The target is a metal-binding protein from Endozoicomonas montiporae, possibly one domain of it: MQDSIHGHNVLNLIREHNQPVNIDELLTAISQHFGTESRFHTCSAEGLSADQLVELFLAKGKLVLENEQIHFVGCRCKH

The starting binder is a nanobody, numbered sequentially along its chain: DVQLQASGGGSVQAGGSLRLSCVASQNVIEKFAMGWYRQVPGSQRERVALITGENTLYAGSVEGRFTISRDNAKNSIYLQMNNLKPEDSAVYYCRATNDKFYWGQGTQVTVSS

Predicted structure:
Amino acid sequence: MQDSIHGHNVLNLIREHNQPVNIDELLTAISQHFGTESRFHTCSAEGLSADQLVELFLAKGKLVLENEQIHFVGCRCKH
Amino acid sequence: DVQLQASGGGSVQAGGSLRLSCVASQNVIEKFAMGWYRQVPGSQRERVALITGENTLYAGSVEGRFTISRDNAKNSIYLQMNNLKPEDSAVYYCRATNDKFYWGQGTQVTVSS
């Protein structure tokens, strides 16, 4: 039942902080901002946990893992 | 459709080692984010290790003890688990991710003290 949060909201959160974080810090930030029980969706997937959403973004190249830190990618403000 | 088959679980004394294997049905390991997850009954699955491209990520509880690796020629990923502890006991699953999530069958790891 609970409201589902579109994944772009998470990408916006990451973009606004503009600093690399490790995955545990990222998941904590998502949990603190949206709530620990929040579910997420994208155009292609529903019912995602924050962890699943981040992994999907890494697979699609919207986030990049480098030196165990996650970087936002996929907007013109970044090369 | 991608099918994943995990193996290599078993029983071992604390301090021991195991190596898990996960083979994909097709040539997808290079193109997907691949990972190992574990689950104790009644709990959510937790990520143990992830490999995407040439970069790896580990849960803090296993860092320095577990190593994920990939062999694209064999369409396989591996999890080398050293210095095992009783709290590492769980069912371990491999997962492949692109636009969807593909799960392998679990393989039980049991570590006795």
């Amino acid at each position: 039942m609970q409201d589902s949060i579109h994944g772009h909201n998470v990408l916006n959160l990451i973009r606004e902080h503009n600093q690399p974080v490790n995955i545990d810090e990222l998941l904590t930030a998502i949990s603190q901002h949206f709530g620990t029980e929040s579910r997420f969706h994208t155009c292609s997937a529903e019912g995602l946990s924050a962890d699943q959403l981040v992994e999907l973004f890494l697979a699609k190249g919207k986030l990049v893992l480098e030196n165990e830190q996650i970087h936002f990618v996929g907007c013109r403000c970044k090369h | 459709d991608v099918q994943l088959q995990a193996s290599g679980g078993g029983s071992v004394q604390a301090g021991g080692s195991l190596r898990l294997s996960c083979v994909a049905s097709q040539n997808v390991i290079e193109k997907f984010a691949m990972g190992w997850y574990r689950q104790v009954p009644g709990s959510q699955r937790e990520r143990v290790a992830l490999i995407t491209g040439e970069n790896t990520l580990y849960a803090g509880s296993v860092e320095g003890r577990f190593t994920i690796s990939r062999d694209n020629a064999k369409n396989s990923i591996y999890l080398q688990m050293n210095n095992l502890k009783p709290e590492d006991s769980a069912v371990y699953y491999c997962r492949a991710t692109n636009d969807k999530f593909y799960w392998g069958q679990g393989t039980q790891v049991t570590v006795s003290s």

The site centers on a target helix bearing acidic Asp51 and Glu55, nonpolar Leu56, Leu58 and Ala59, and basic Lys60. The target's Ile23 and Leu65 offer further hydrophobic surface. Initially, binder Tyr37, Arg95 and Thr97 make polar contacts with target Glu55, while the binder's CDR2 loop reaches Ile23 and Leu65.

All structures and binding changes here are computational predictions, not measurements. Each trial makes substitutions in the parent sequence, the best binder so far.

## Trial 1

What follows from changing lysine 31 to glutamate, alanine 33 to valine and threonine 52 to histidine?

Predicted binding is improved, and this becomes the parent sequence. In CDR1, Ala33 rests only on target Ala59, whereas the larger Val33 also reaches Glu55 and Leu58. His52 gives up threonine's contact with target Leu65, and position 31 has no stable partner before or after. Fuller packing by valine may explain the gain, though no substitution is isolated.

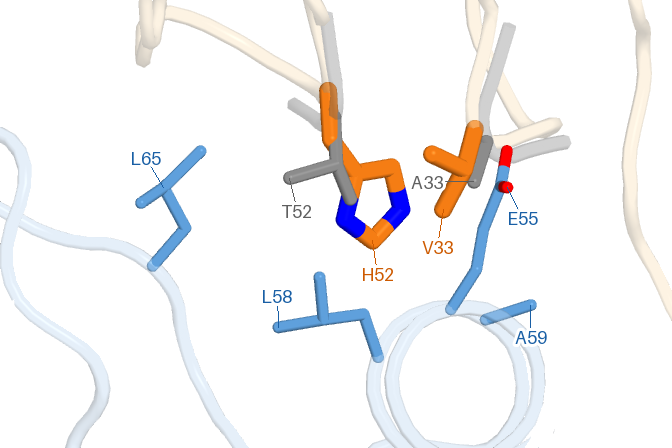
Alanine 33 to valine and threonine 52 to histidine near target Glu55, Leu58, Ala59 and Leu65, with old side chains gray, new ones orange and target residues blue. Only one of the repeated predictions is pictured each time, with dashes for its possible hydrogen bonds; the text goes by what most predictions agree on, which may be fewer bonds.

## Trial 2

How does CDR2 take histidine 52 to arginine, threonine 56 to tyrosine and leucine 57 to tyrosine?

Predicted affinity is lower, so the parent sequence stays. Arg52 hydrogen-bonds to the target backbone at Leu58 and Ala59, Tyr57 keeps leucine's packing while bonding to target Asp24, and position 56 remains peripheral. These added contacts do not explain the decline.

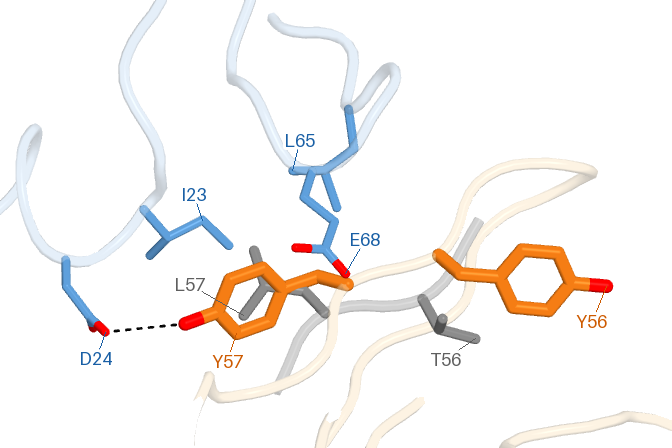
Leucine 57 and threonine 56 to tyrosine, near target Ile23, Asp24, Leu65 and Glu68.

## Trial 3

What about leucine 57 to isoleucine, threonine 97 to lysine and phenylalanine 101 to tyrosine?

Predicted binding is greatly reduced, and no reliable complex emerges. In the parent's CDR3, Thr97 hydrogen-bonds to target Glu55 and Phe101 lies against Leu48, Gln52 and Leu56. Lysine complements glutamate in charge but may be too long for this space.

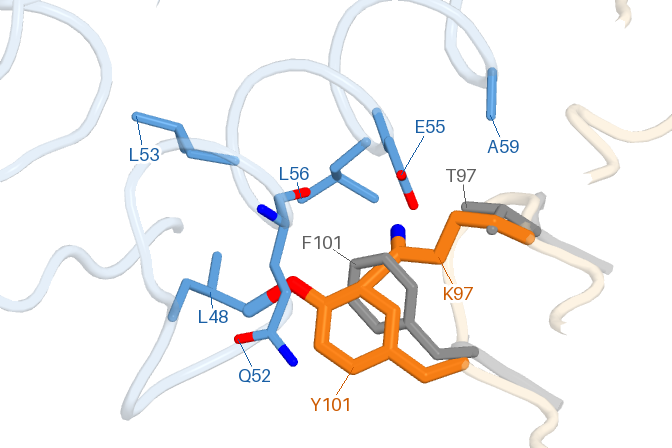
Phenylalanine 101 to tyrosine and threonine 97 to lysine, near target Leu48, Glu55 and Leu56.

## Trial 4

What happens on changing leucine 50, asparagine 55 and aspartate 99 to isoleucine?

The set is expected to reduce affinity sharply, and the binder's placement becomes uncertain. Leu50 and Asp99 only graze the target, but Asn55 hydrogen-bonds to the backbone of target Leu65. An isoleucine side chain cannot make that bond, a plausible cause of the loss.

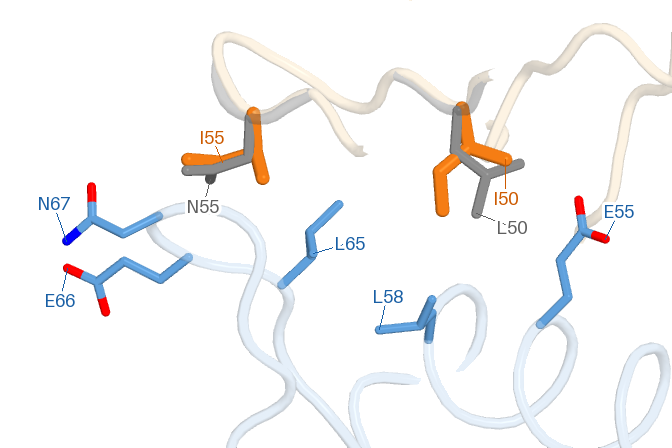
Asparagine 55 and leucine 50 to isoleucine, overlaid on the parent's pose near target Glu55, Leu58 and Leu65.

## Trial 5

How do tyrosine 58 to isoleucine, aspartate 99 to valine and phenylalanine 101 to methionine fare?

Predicted binding is reduced. Met101 keeps phenylalanine's contacts with target Leu48 and Gln52 but loses Leu56, while binder positions 58 and 99 have little contact either way. Framework residues Tyr37 and Arg47 gain contacts, so the cause is unclear.

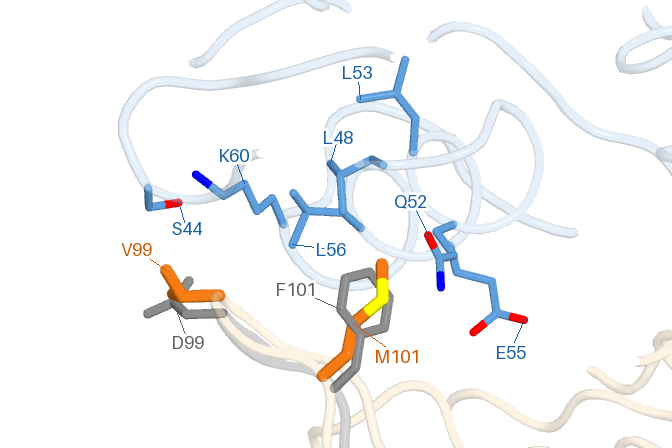
Phenylalanine 101 to methionine and aspartate 99 to valine, near target Ser44, Leu48, Gln52 and Leu56.

## Trial 6

What comes of threonine 56 to isoleucine, tyrosine 58 to phenylalanine and phenylalanine 101 to asparagine?

Predicted affinity is much lower, with no dependable binding geometry. The parent's Thr56 and Tyr58 sit at the interface's edge, so suspicion falls on Asn101, whose polar amide may be a poor neighbor for the target's Leu48 and Leu56.

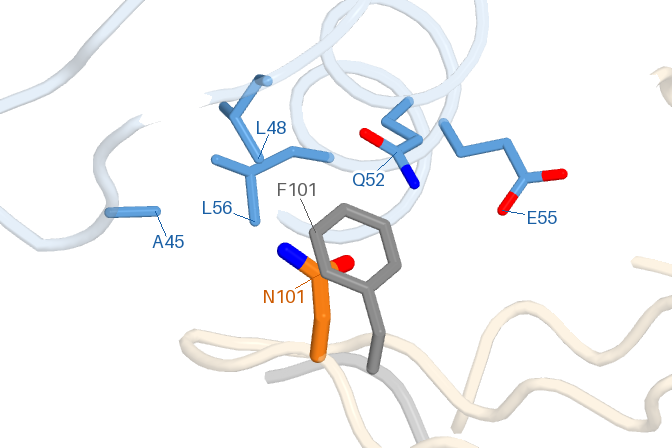
Phenylalanine 101 to asparagine, near target Leu48, Gln52 and Leu56.

## Trial 7

Where do leucine 50 to isoleucine, asparagine 98 to tyrosine and phenylalanine 101 to valine lead?

They are expected to enhance affinity, and all enter the parent sequence. Two faint contacts become firm: Ile50 meets target Leu65, and Tyr98 lies against Ala59 and Lys60. Binder Arg47 also gains a salt bridge to target Asp24, and binder Asp99 bonds through its backbone to target Ser44.

Val101 retains only target Gln52, so phenylalanine's broad packing is dispensable here. Ile50 also appears in trial 4, suggesting that its companions cause that loss.

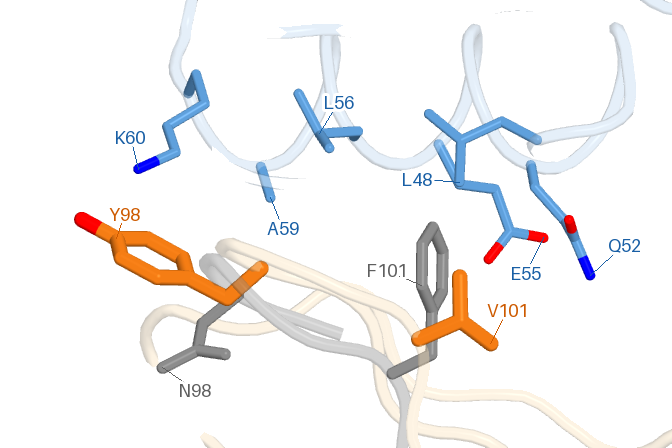
Phenylalanine 101 to valine and asparagine 98 to tyrosine, near target Gln52, Ala59 and Lys60.

## Trial 8

What is the effect of valine 33 to alanine, leucine 57 to serine and tyrosine 98 to proline?

Predicted binding falls steeply, and the binder cannot be placed reliably. All three substitutions shrink packing side chains, including Leu57, which covers target Ile23, Leu65 and Glu68. Lost nonpolar surface is a likely cause, and proline may also distort CDR3.

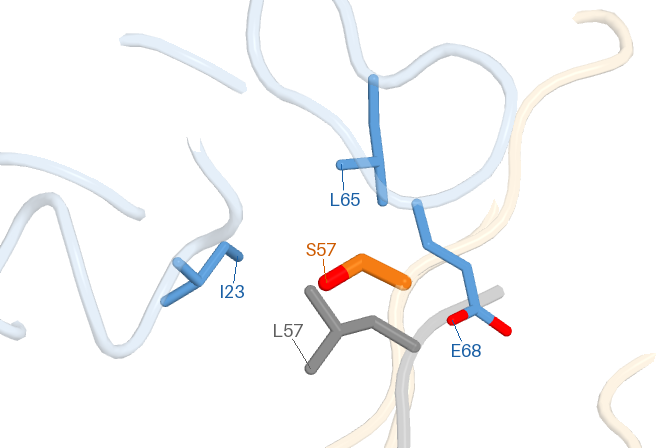
Leucine 57 to serine, near target Ile23, Leu65 and Glu68.

## Trial 9

How does the binder respond to valine 33 to asparagine, arginine 95 to asparagine and aspartate 99 to glutamate?

Its predicted affinity is far lower, and the complex is poorly defined. The parent's Arg95 forms salt bridges with target Asp51 and Glu55, which neutral asparagine cannot replace. Asn33 probably adds to the cost by putting a polar group beside target Leu58 and Ala59.

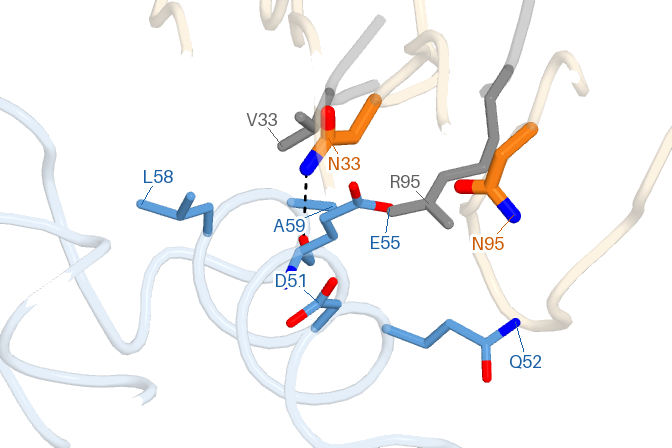
Valine 33 and arginine 95 to asparagine, near target Asp51, Glu55, Leu58 and Ala59.

## Trial 10

What about glutamate 31 to methionine, tyrosine 58 to alanine and tyrosine 98 to isoleucine?

These are expected to reduce affinity. Ile98 merely brushes target Ala59 and Lys60, where tyrosine packs, suggesting that the ring's reach matters. Position 31 stays marginal, and Ala58 loses a faint contact with target Glu68.

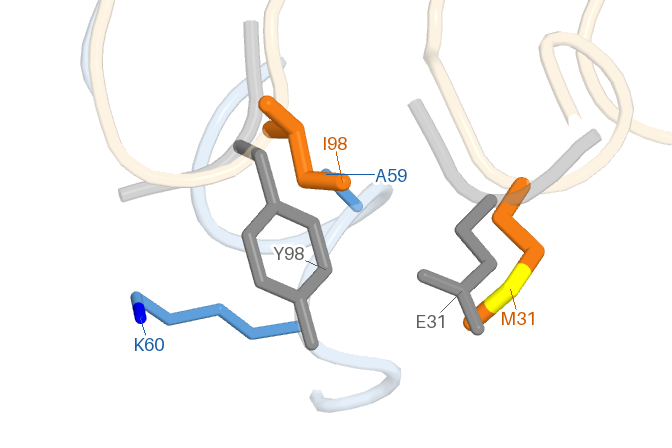
Tyrosine 98 to isoleucine and glutamate 31 to methionine, near target Ala59 and Lys60.

## Trial 11

What results from asparagine 55 to valine, tyrosine 58 to glycine and tyrosine 98 to aspartate?

Predicted binding is strongly reduced, leaving no trustworthy structure. As in trial 4, the side chain that bonds to the backbone of target Leu65 is gone. Removing the ring at binder position 98 and loosening CDR2 with glycine could also contribute.

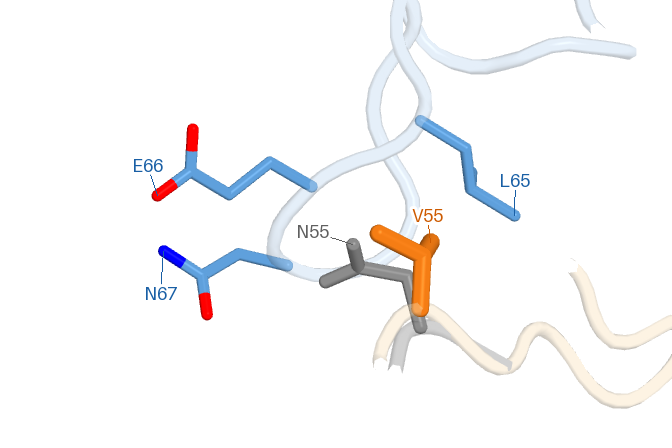
Asparagine 55 to valine, overlaid on the parent's pose near target Leu65, Glu66 and Asn67.

## Trial 12

How do leucine 57 to lysine, threonine 97 to asparagine and aspartate 99 to glutamine fare?

Predicted affinity is much lower, and the binder's orientation is uncertain. Lys57 would bring charge to the target's hydrophobic Ile23 and Leu65, while Asn97 is more polar than the threonine resting on Glu55 and Leu56. Either could disrupt packing.

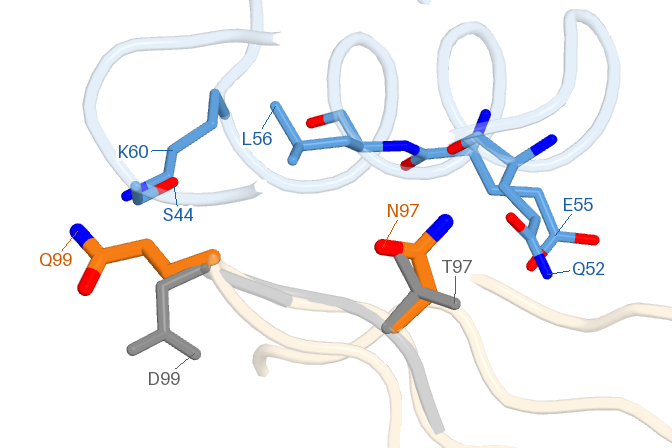
Threonine 97 to asparagine and aspartate 99 to glutamine, overlaid on the parent's pose near target Ser44, Glu55 and Leu56.

## Trial 13

What follows from valine 33 to aspartate, arginine 95 to tryptophan and tyrosine 98 to aspartate?

A large reduction in affinity is expected, and no convincing complex forms. The binder loses the arginine that pairs with target Asp51 and Glu55, and two packing residues become acids. Repulsion from the helix's acidic residues is a reasonable inference.

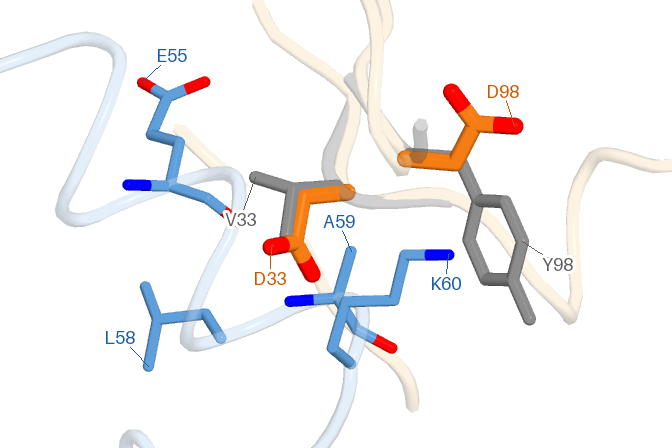
Valine 33 and tyrosine 98 to aspartate, overlaid on the parent's pose near target Glu55, Ala59 and Lys60.

## Trial 14

What happens with leucine 57 to phenylalanine, tyrosine 58 to leucine and tyrosine 98 to valine?

Predicted binding is reduced. Phe57 keeps leucine's partners and adds target Asn22 and Asp24, but Val98 only skims the helix, and binder Asp99 loses its bond to target Ser44. The CDR3 losses may outweigh the broader CDR2 contact, although, as in trial 10, binder Tyr58 is replaced too.

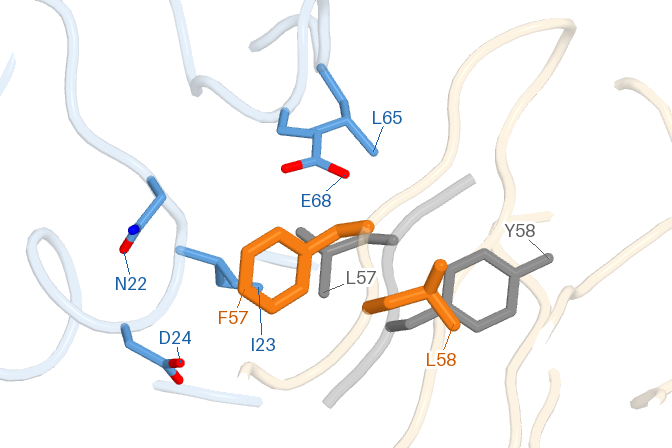
Leucine 57 to phenylalanine and tyrosine 58 to leucine, near target Ile23, Asp24, Leu65 and Glu68.

## Trial 15

Where do glutamate 31 to leucine, histidine 52 to methionine and asparagine 55 to tyrosine lead?

Predicted affinity is far lower, without a reliable placement. Glu31 and His52 touch the target only lightly in the parent, which again points to Asn55. Tyrosine can donate a hydrogen bond but is probably too long to reproduce the one to the backbone of target Leu65.

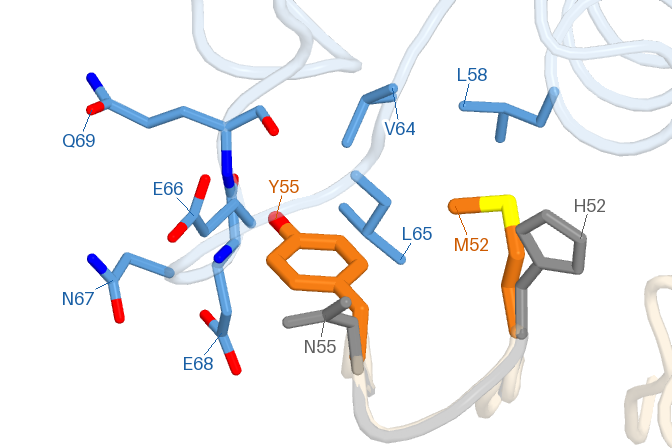
Asparagine 55 to tyrosine and histidine 52 to methionine, overlaid on the parent's pose near target Leu58 and Leu65.

## Trial 16

What comes of isoleucine 50 to proline, threonine 97 to isoleucine and aspartate 99 to serine?

Predicted binding is greatly reduced, and the binder shifts. Pro50 trades target Leu65 for Glu55, Ile97 meets Gln52 instead of Glu55 and Leu56, and Ser99 bonds backbone to backbone with Glu46. Binder Asn55 loses its hydrogen bond. Backbone strain from proline or crowding by isoleucine might drive the movement.

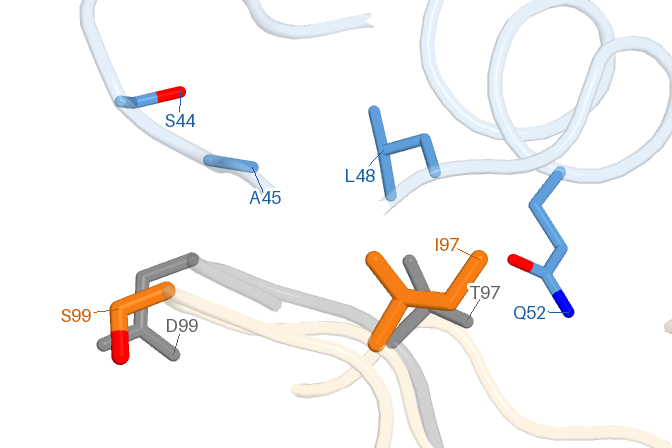
Threonine 97 to isoleucine and aspartate 99 to serine near target Ser44, Leu48 and Gln52, with the parent overlaid on the new pose.

## Trial 17

What is the effect of isoleucine 29 to tyrosine, threonine 97 to valine and lysine 100 to glycine?

Predicted affinity is higher, and all three are kept. Valine matches threonine's shape and preserves packing against target Glu55 and Leu56, so the hydroxyl's hydrogen bond appears dispensable. Positions 29 and 100 have little or no target contact either way. Binder His52 now nestles against target Leu58 and bonds to its backbone, possibly offsetting Tyr98's lost packing on target Ala59.

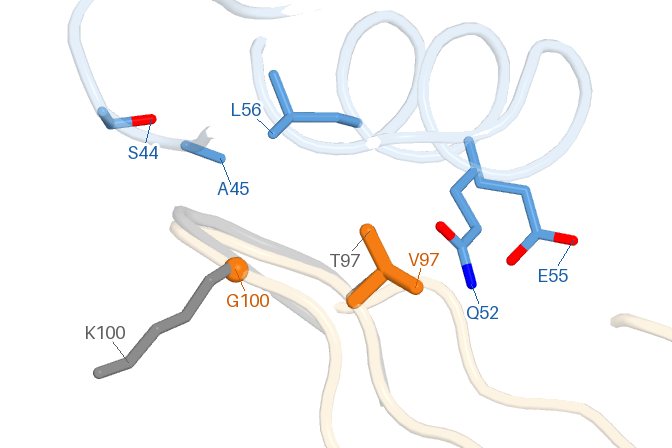
Threonine 97 to valine and lysine 100 to glycine, near target Ala45, Glu55 and Leu56.

## The resulting design

Trial 17 gives the best design, with predicted binding far above the start: DVQLQASGGGSVQAGGSLRLSCVASQNVYEEFVMGWYRQVPGSQRERVAIIHGENTLYAGSVEGRFTISRDNAKNSIYLQMNNLKPEDSAVYYCRAVYDGVYWGQGTQVTVSS

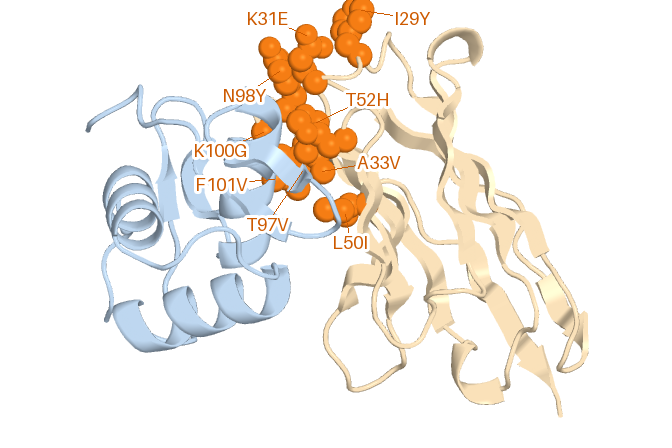
The final complex, with the target pale blue, the binder pale orange and side chains that differ from the start as orange spheres.

Because substitutions come in groups, individual preferences are inferences. Against the target's acids, the predictions favor positive charges and hydrogen-bond donors: binder Arg95 for Asp51 and Glu55, Tyr37 for Glu55, and Arg47 for Asp24, though Tyr37 and Arg47 are never varied. Binder Asn55 and His52 suit the target's backbone at Leu65 and Leu58, respectively.

For packing, they favor modest aliphatic side chains: binder Val33, Val97 and Val101 on the helix, with Ile50 and Leu57 around target Leu65. Tyrosine is favored at binder positions 58 and 98, although the final contacts do not show why.

They disfavor replacing binder Asn55 or Arg95, putting polar side chains at 33, 57 or 101, exceeding valine's size at 97, and introducing proline at 50 or 98. Larger residues at 52 and 57 add contacts without improving predicted binding, so a close fit seems to matter more than bulk.